Interviewer: What is the target?

Designer: YhcF, a GntR-family DNA-binding transcriptional regulator from Actinomycetes, possibly just one domain of it.

Interviewer: Here is its sequence: MITVHPNSGIPPYEQIRRQLQELIHTGQLLHGTRLPTVRRLAADLGLASNTVARAYRELESDGIVETRGRAGTIVAFSNDQARSDVEMAAADFAALTRRLGVQPTHAIQMVEIALREATA

And the starting binder, a nanobody numbered sequentially along its chain: QVQLVESGGGLVQPGGSLRLSCAASGFTFGNYSLAWFRQAPGKEREGVSWLLEFLGLKTYVDSVKDRFTISRHNANNTVYLQMNMLKPEDTAIYYCAADNIYNDDYSDDEFEYWGQGTQVTVSS

Structure prediction before any mutation:
Amino acid sequence: MITVHPNSGIPPYEQIRRQLQELIHTGQLLHGTRLPTVRRLAADLGLASNTVARAYRELESDGIVETRGRAGTIVAFSNDQARSDVEMAAADFAALTRRLGVQPTHAIQMVEIALREATA
Amino acid sequence: QVQLVESGGGLVQPGGSLRLSCAASGFTFGNYSLAWFRQAPGKEREGVSWLLEFLGLKTYVDSVKDRFTISRHNANNTVYLQMNMLKPEDTAIYYCAADNIYNDDYSDDEFEYWGQGTQVTVSS
Repeated sequence: MITVHPNSGIPPYEQIRRQLQELIHTGQLLHGTRLPTVRRLAADLGLASNTVARAYRELESDGIVETRGRAGTIVAFSNDQARSDVEMAAADFAALTRRLGVQPTHAIQMVEIALREATA
Repeated sequence: QVQLVESGGGLVQPGGSLRLSCAASGFTFGNYSLAWFRQAPGKEREGVSWLLEFLGLKTYVDSVKDRFTISRHNANNTVYLQMNMLKPEDTAIYYCAADNIYNDDYSDDEFEYWGQGTQVTVSS
């Protein structure tokens, strides 16, 4: 599931950070899940503890995980919260389109274009 | 009450194969990292292979890559080390070890629980 390639051109801490973030965002690591200690993961990967610690700190800086003292590092990202935020934004958009008289089919097309441009 | 019992050691000729077993009891595998270590006469104990089930991670020391495979059988709480293309340099006592993935204890042996070991002898 997680692999670190020392010759990939991407620093090991960034590889770890990206792969953990992907597991969390895809729901493979659920909100409230406790991560292995920095020491354990670093030893099992054959990396310095500071490398794994940096990955954890960057995930915490982005709000993906949270450090709770002796309880360790906990997944803080929730798909339910992200879904609720997007649902609220969609309701706001729908209200705007009604107020301005935009046809629903045109409003849908506007969202499709915006999503394609966001992935470009 | 964590207990680890190794088996499968023995005498084998160079180029041969053995499969070591580590029967584990007293814990849930998802909360533990498991590893195989070995100690040759007059040498320091060294790590051979690591299994972190939580992340699906398997790691090997360079000297055994492509020859050894660590695996776990879900139904029987057993970790295996398949050892192929054995060399005289692989002669050692092999230990199974386990550590809780949340343990940050200062009394710091890398692994908290150890088996008694099983002898592997590769001799021409």

Where does it sit?

Designer: Its CDR2 covers a greasy target patch including I2, L29, P36, L41 and L45, while CDR3 follows the target's R34 to T37 loop and meets helical R39 and R40. All structures and binding effects here are model predictions, so experiments might differ.

Interviewer: Would L to F at position 55 hurt the binder's grip?

Designer: No, it is predicted to improve it. This CDR2 leucine touches target I2 and L41. Phenylalanine also reaches L20, L23 and P36 and gains a backbone hydrogen bond with I2, probably filling the hydrophobic patch better. This mutant becomes the running best.

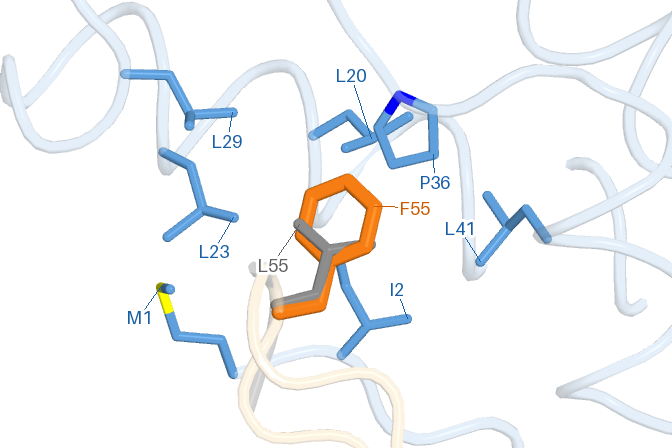
L to F at position 55 beside target I2, L20, L23 and L41, with the old side chain gray, the new one orange and target residues blue. These views use one predicted model apiece and draw its polar contacts as dashes; the text counts only contacts that most of the models share.

Interviewer: True or false: Y to W at position 102 favors binding.

Designer: False; predicted binding is about the same. In CDR3, tyrosine lies against target R34, L35 and P36. Tryptophan packs only against R34 but adds a hydrogen bond to L35's backbone, so gains may offset losses. The running best stays.

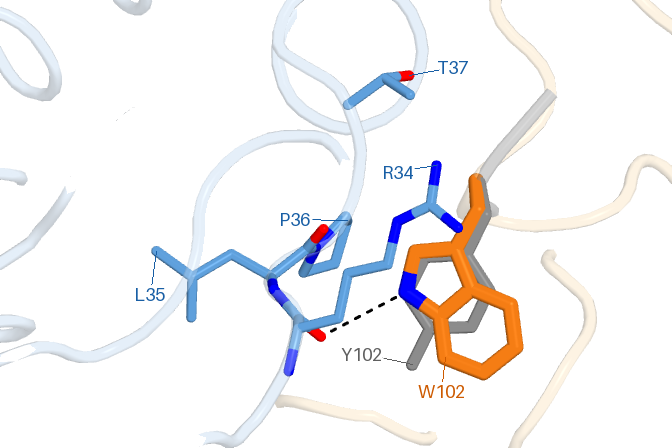
Y to W at position 102, with target R34, L35 and P36.

Interviewer: Does L to F at position 52 make a stronger binder or a weaker one?

Designer: A far weaker one, by prediction. This CDR2 leucine only grazes target L41 and D44. The mutant has no reliable pose, but a rigid ring may be too bulky here.

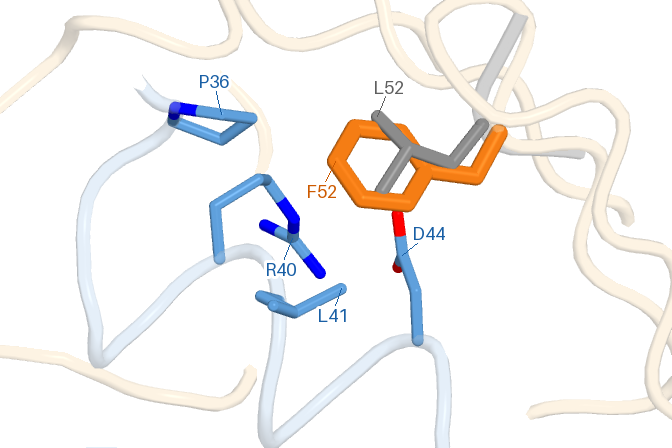
L to F at position 52, with target P36, R40, L41 and D44.

Interviewer: How does L to M at position 52 alter the interaction?

Designer: The modelled interaction is enhanced. Methionine nestles against target P36, R40, L41 and D44, although binder F54 and Y102 each lose a contact. A slender, flexible chain apparently fits where a ring cannot. It is carried forward with F55.

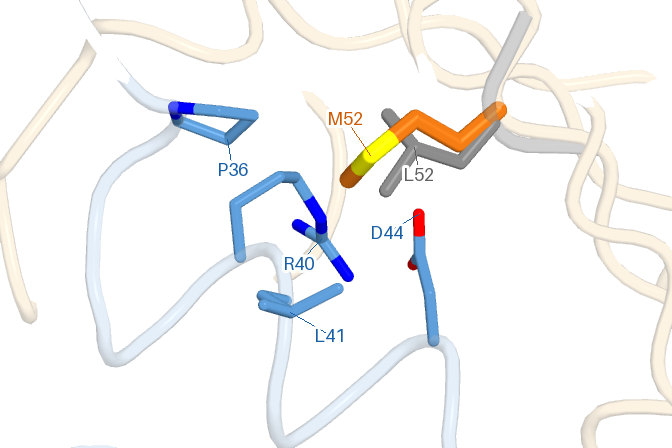
L to M at position 52, with target P36, R40, L41 and D44.

Interviewer: I'm curious whether D to F at position 104 holds the target more firmly.

Designer: No, much less firmly, the model says. This CDR3 aspartate merely brushes target T37 and R39, yet the mutant finds no convincing placement. Losing negative charge near an arginine could matter.

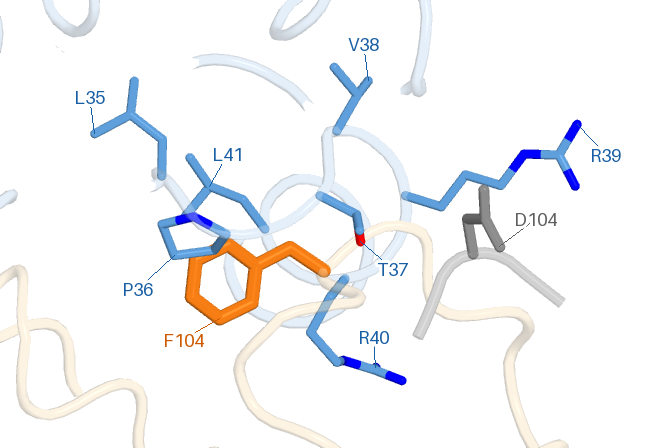
D to F at position 104, laid onto the earlier pose, with target T37 and R39.

Interviewer: Would Y to L at position 102 hurt the grip?

Designer: Yes, predicted binding weakens sharply, with no dependable pose. Tyrosine and tryptophan both offer the target's R34 loop a flat ring and a hydrogen-bond donor. Leucine has neither, which may explain it.

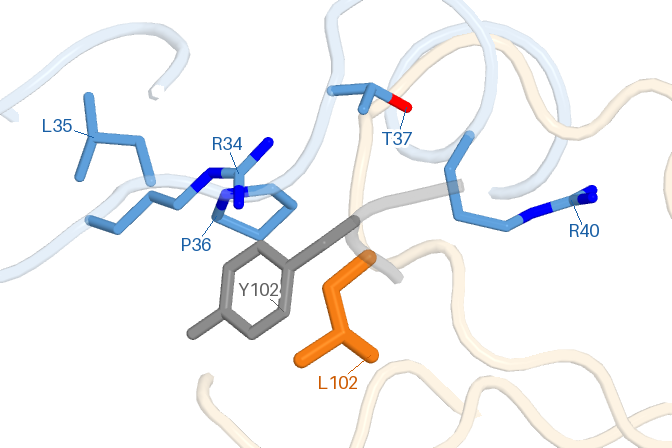
Y to L at position 102, laid onto the earlier pose, with target R34, L35 and P36.

Interviewer: True or false: combining F to L at position 55, L to I at position 57 and Y to W at position 102 favors binding.

Designer: True, as predicted. Binder L55 keeps the backbone bond with target I2 and exchanges L23 for L29. In the same loop, I57 keeps target L45 and trades D44 for I2, a more natural hydrophobic partner. W102 concentrates on target R34. No single substitution can take the credit, and all three join M52 in the running best.

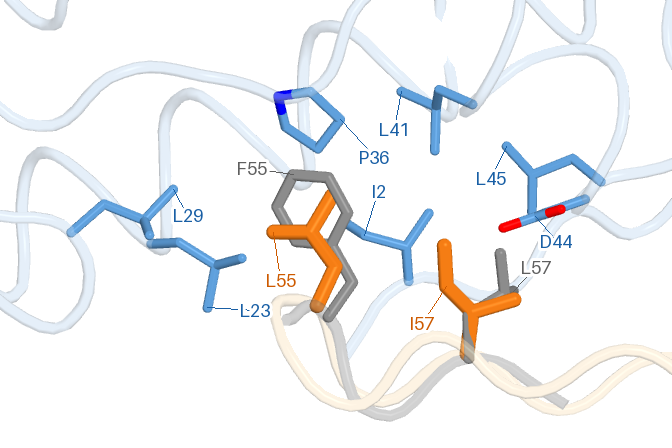
F to L at position 55 and L to I at position 57, with target I2, L29, D44 and L45.

Interviewer: Is N to F at position 103 stronger or weaker?

Designer: Much weaker in the prediction, and its placement is uncertain. This CDR3 asparagine bonds to target R39 through its backbone. Phenylalanine keeps those atoms, so an altered loop shape is my guess.

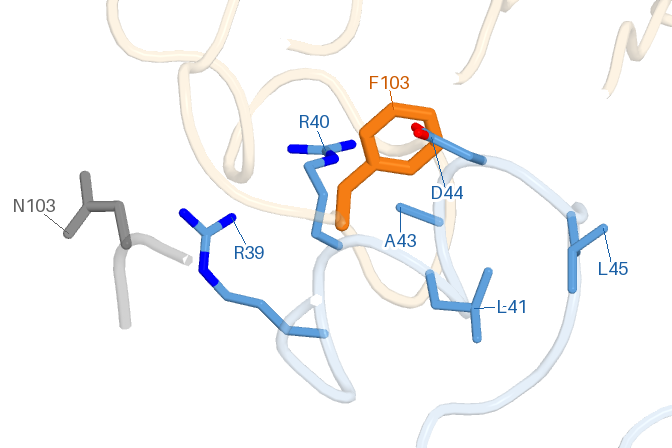
N to F at position 103, laid onto the earlier pose, with target R39 and R40.

Interviewer: What does D to Q at position 104 do to the interaction?

Designer: It greatly diminishes it in the model. Glutamine packs more closely against target T37, but binder D99 loses its salt bridge to R39, and L55 and T59 lose contacts. Both replacements here remove a negative charge, suggesting that it helps hold the arrangement together.

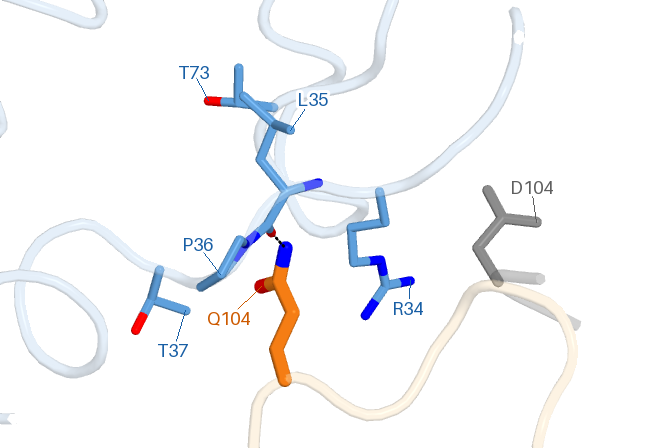
D to Q at position 104, with the old binder laid onto the new pose, beside target P36 and T37.

Interviewer: Does Y to F at position 106 leave the target bound more firmly?

Designer: No, predicted binding is far looser, without a trustworthy pose. This CDR3 tyrosine hardly reaches target R39, so the contacts don't explain why its hydroxyl matters.

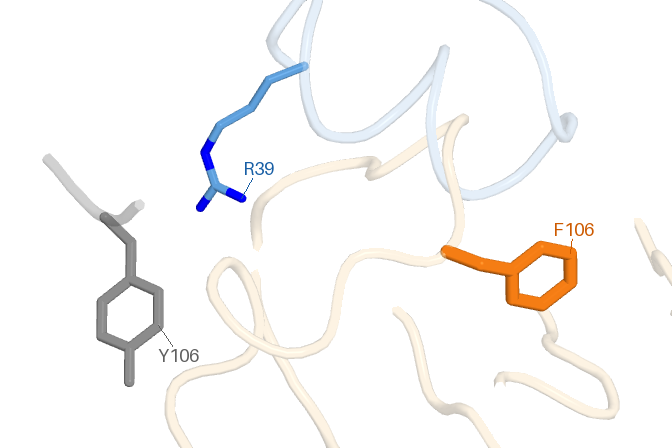
Y to F at position 106, laid onto the earlier pose, with target R39.

Interviewer: Would L to H at position 55 weaken the hold?

Designer: Yes, the expected loss is large, and no clear pose emerges. Leucine sits among target I2, L20, L29, P36 and L41, where burying a polar ring is probably costly.

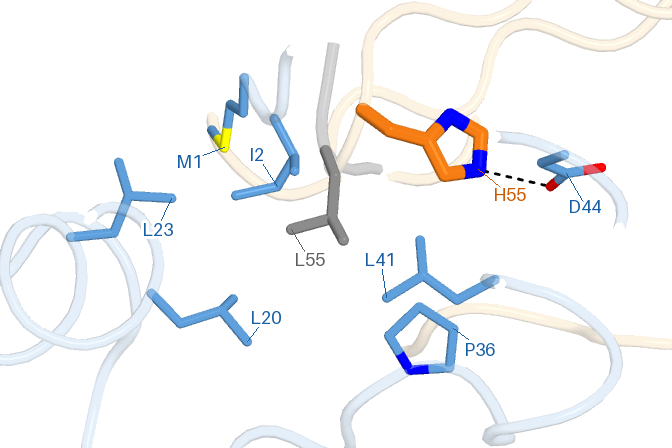
L to H at position 55, with target I2, L20, P36 and L41.

Interviewer: True or false: F to Y at position 111 favors binding.

Designer: False; it is predicted to disfavor it strongly. This CDR3 phenylalanine rests against target R40. The mutant cannot be placed with confidence, perhaps because the added hydroxyl lacks room.

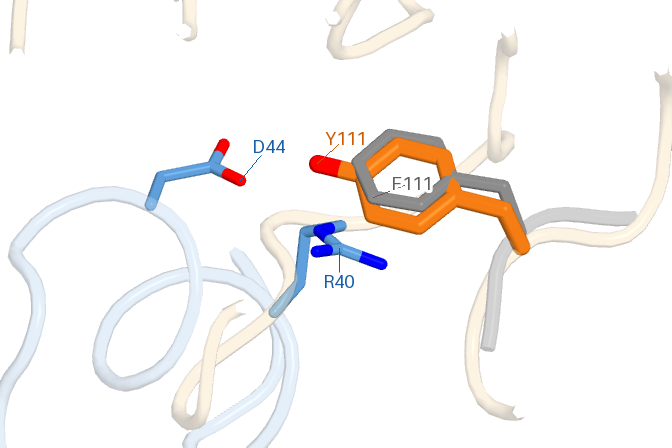
F to Y at position 111, laid onto the earlier pose, with target R40 and D44.

Interviewer: Stronger or weaker with L to W at position 55?

Designer: Far weaker, as computed, with no settled pose. The target patch around I2 and L41 accepts leucine and phenylalanine, so tryptophan may simply be too large.

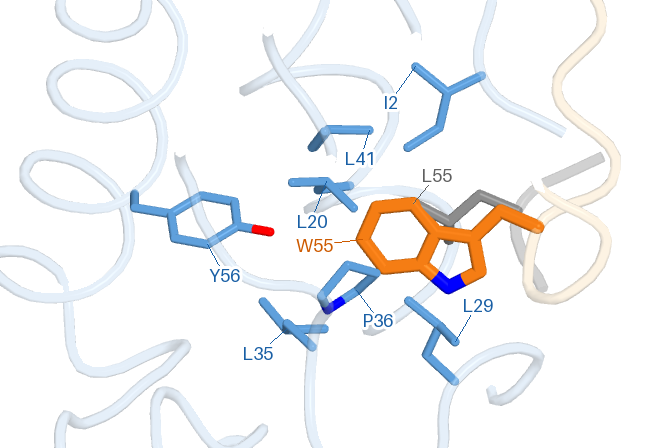
L to W at position 55, with target I2, L20, L29 and L41.

Interviewer: How does T to M at position 59 change the interaction?

Designer: The predicted interaction is heavily diminished. This CDR2 threonine hydrogen-bonds to the backbone of target D44 and touches L45. Methionine gives up both for contact with R40, and binder W50 loses D44 too. The small hydroxyl seems to anchor this edge.

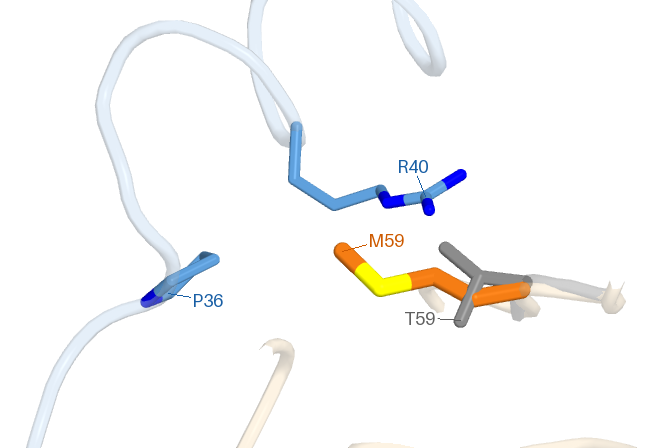
T to M at position 59, with the old binder laid onto the new pose, beside target P36 and R40.

Interviewer: I wonder whether S to T at position 33, F to W at position 54 and I to K at position 57 together give a firmer hold.

Designer: No, a much weaker one is predicted, with no credible pose. In CDR1, S33 hydrogen-bonds to target D44, while F54 covers target L29, T33 and P36, and I57 meets I2 and L45. Added bulk or a charge against that greasy surface could be responsible, but the effects can't be separated.

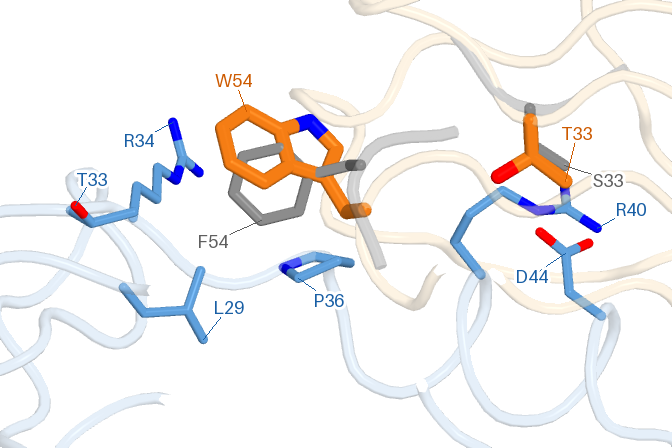
S to T at position 33 and F to W at position 54, laid onto the earlier pose, with target L29, P36, R40 and D44.

Interviewer: Would N to R at position 100 hurt the grip?

Designer: Yes, severely in the model, leaving the pose unresolved. This CDR3 asparagine scarcely meets target R40. Charge repulsion or a disturbed loop is possible, though the contacts don't decide it.

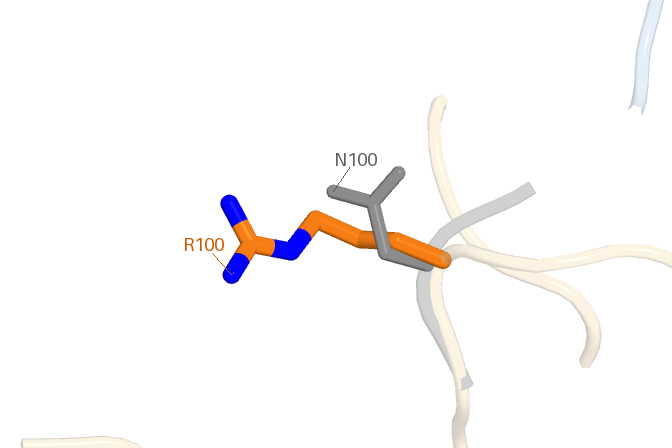
N to R at position 100, laid onto the earlier pose, with no target residue close enough to draw.

Interviewer: Which design comes out best overall?

Designer: The one with M52, I57 and W102, and leucine restored at 55. It has a confident modelled interface and far better predicted binding than the start.

Its sequence is: QVQLVESGGGLVQPGGSLRLSCAASGFTFGNYSLAWFRQAPGKEREGVSWLMEFLGIKTYVDSVKDRFTISRHNANNTVYLQMNMLKPEDTAIYYCAADNIWNDDYSDDEFEYWGQGTQVTVSS

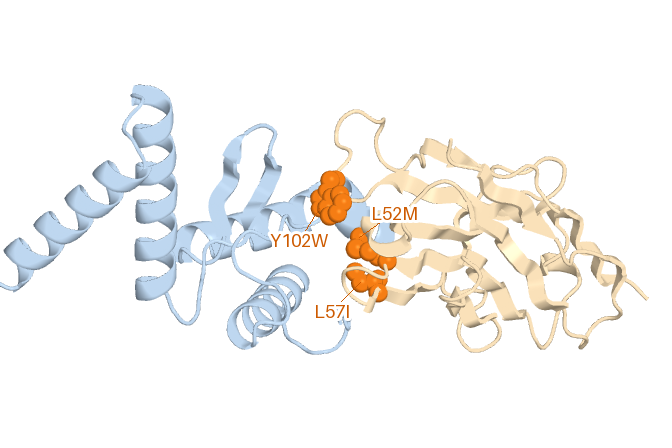
The final complex, with the target pale blue, the binder pale orange and side chains that differ from the start as orange spheres.

Interviewer: So what does this target want from a binder?

Designer: The predictions favor a well-fitted hydrophobic CDR2: flexible methionine at 52, phenylalanine at 54, leucine or phenylalanine at 55, and an aliphatic residue at 57. They favor tyrosine or tryptophan at 102 against the target's R34 loop. Binder S33 and T59 supply small hydroxyls for target D44, D99 pairs with R39 and R40, and I101 and F111 pack against R40.

They disfavor phenylalanine at 52, polar or oversized rings at 55, leucine at 102, methionine at 59 and tyrosine at 111. They also favor leaving the binder's N100, N103, D104 and Y106 alone, however little their side chains appear to touch the target.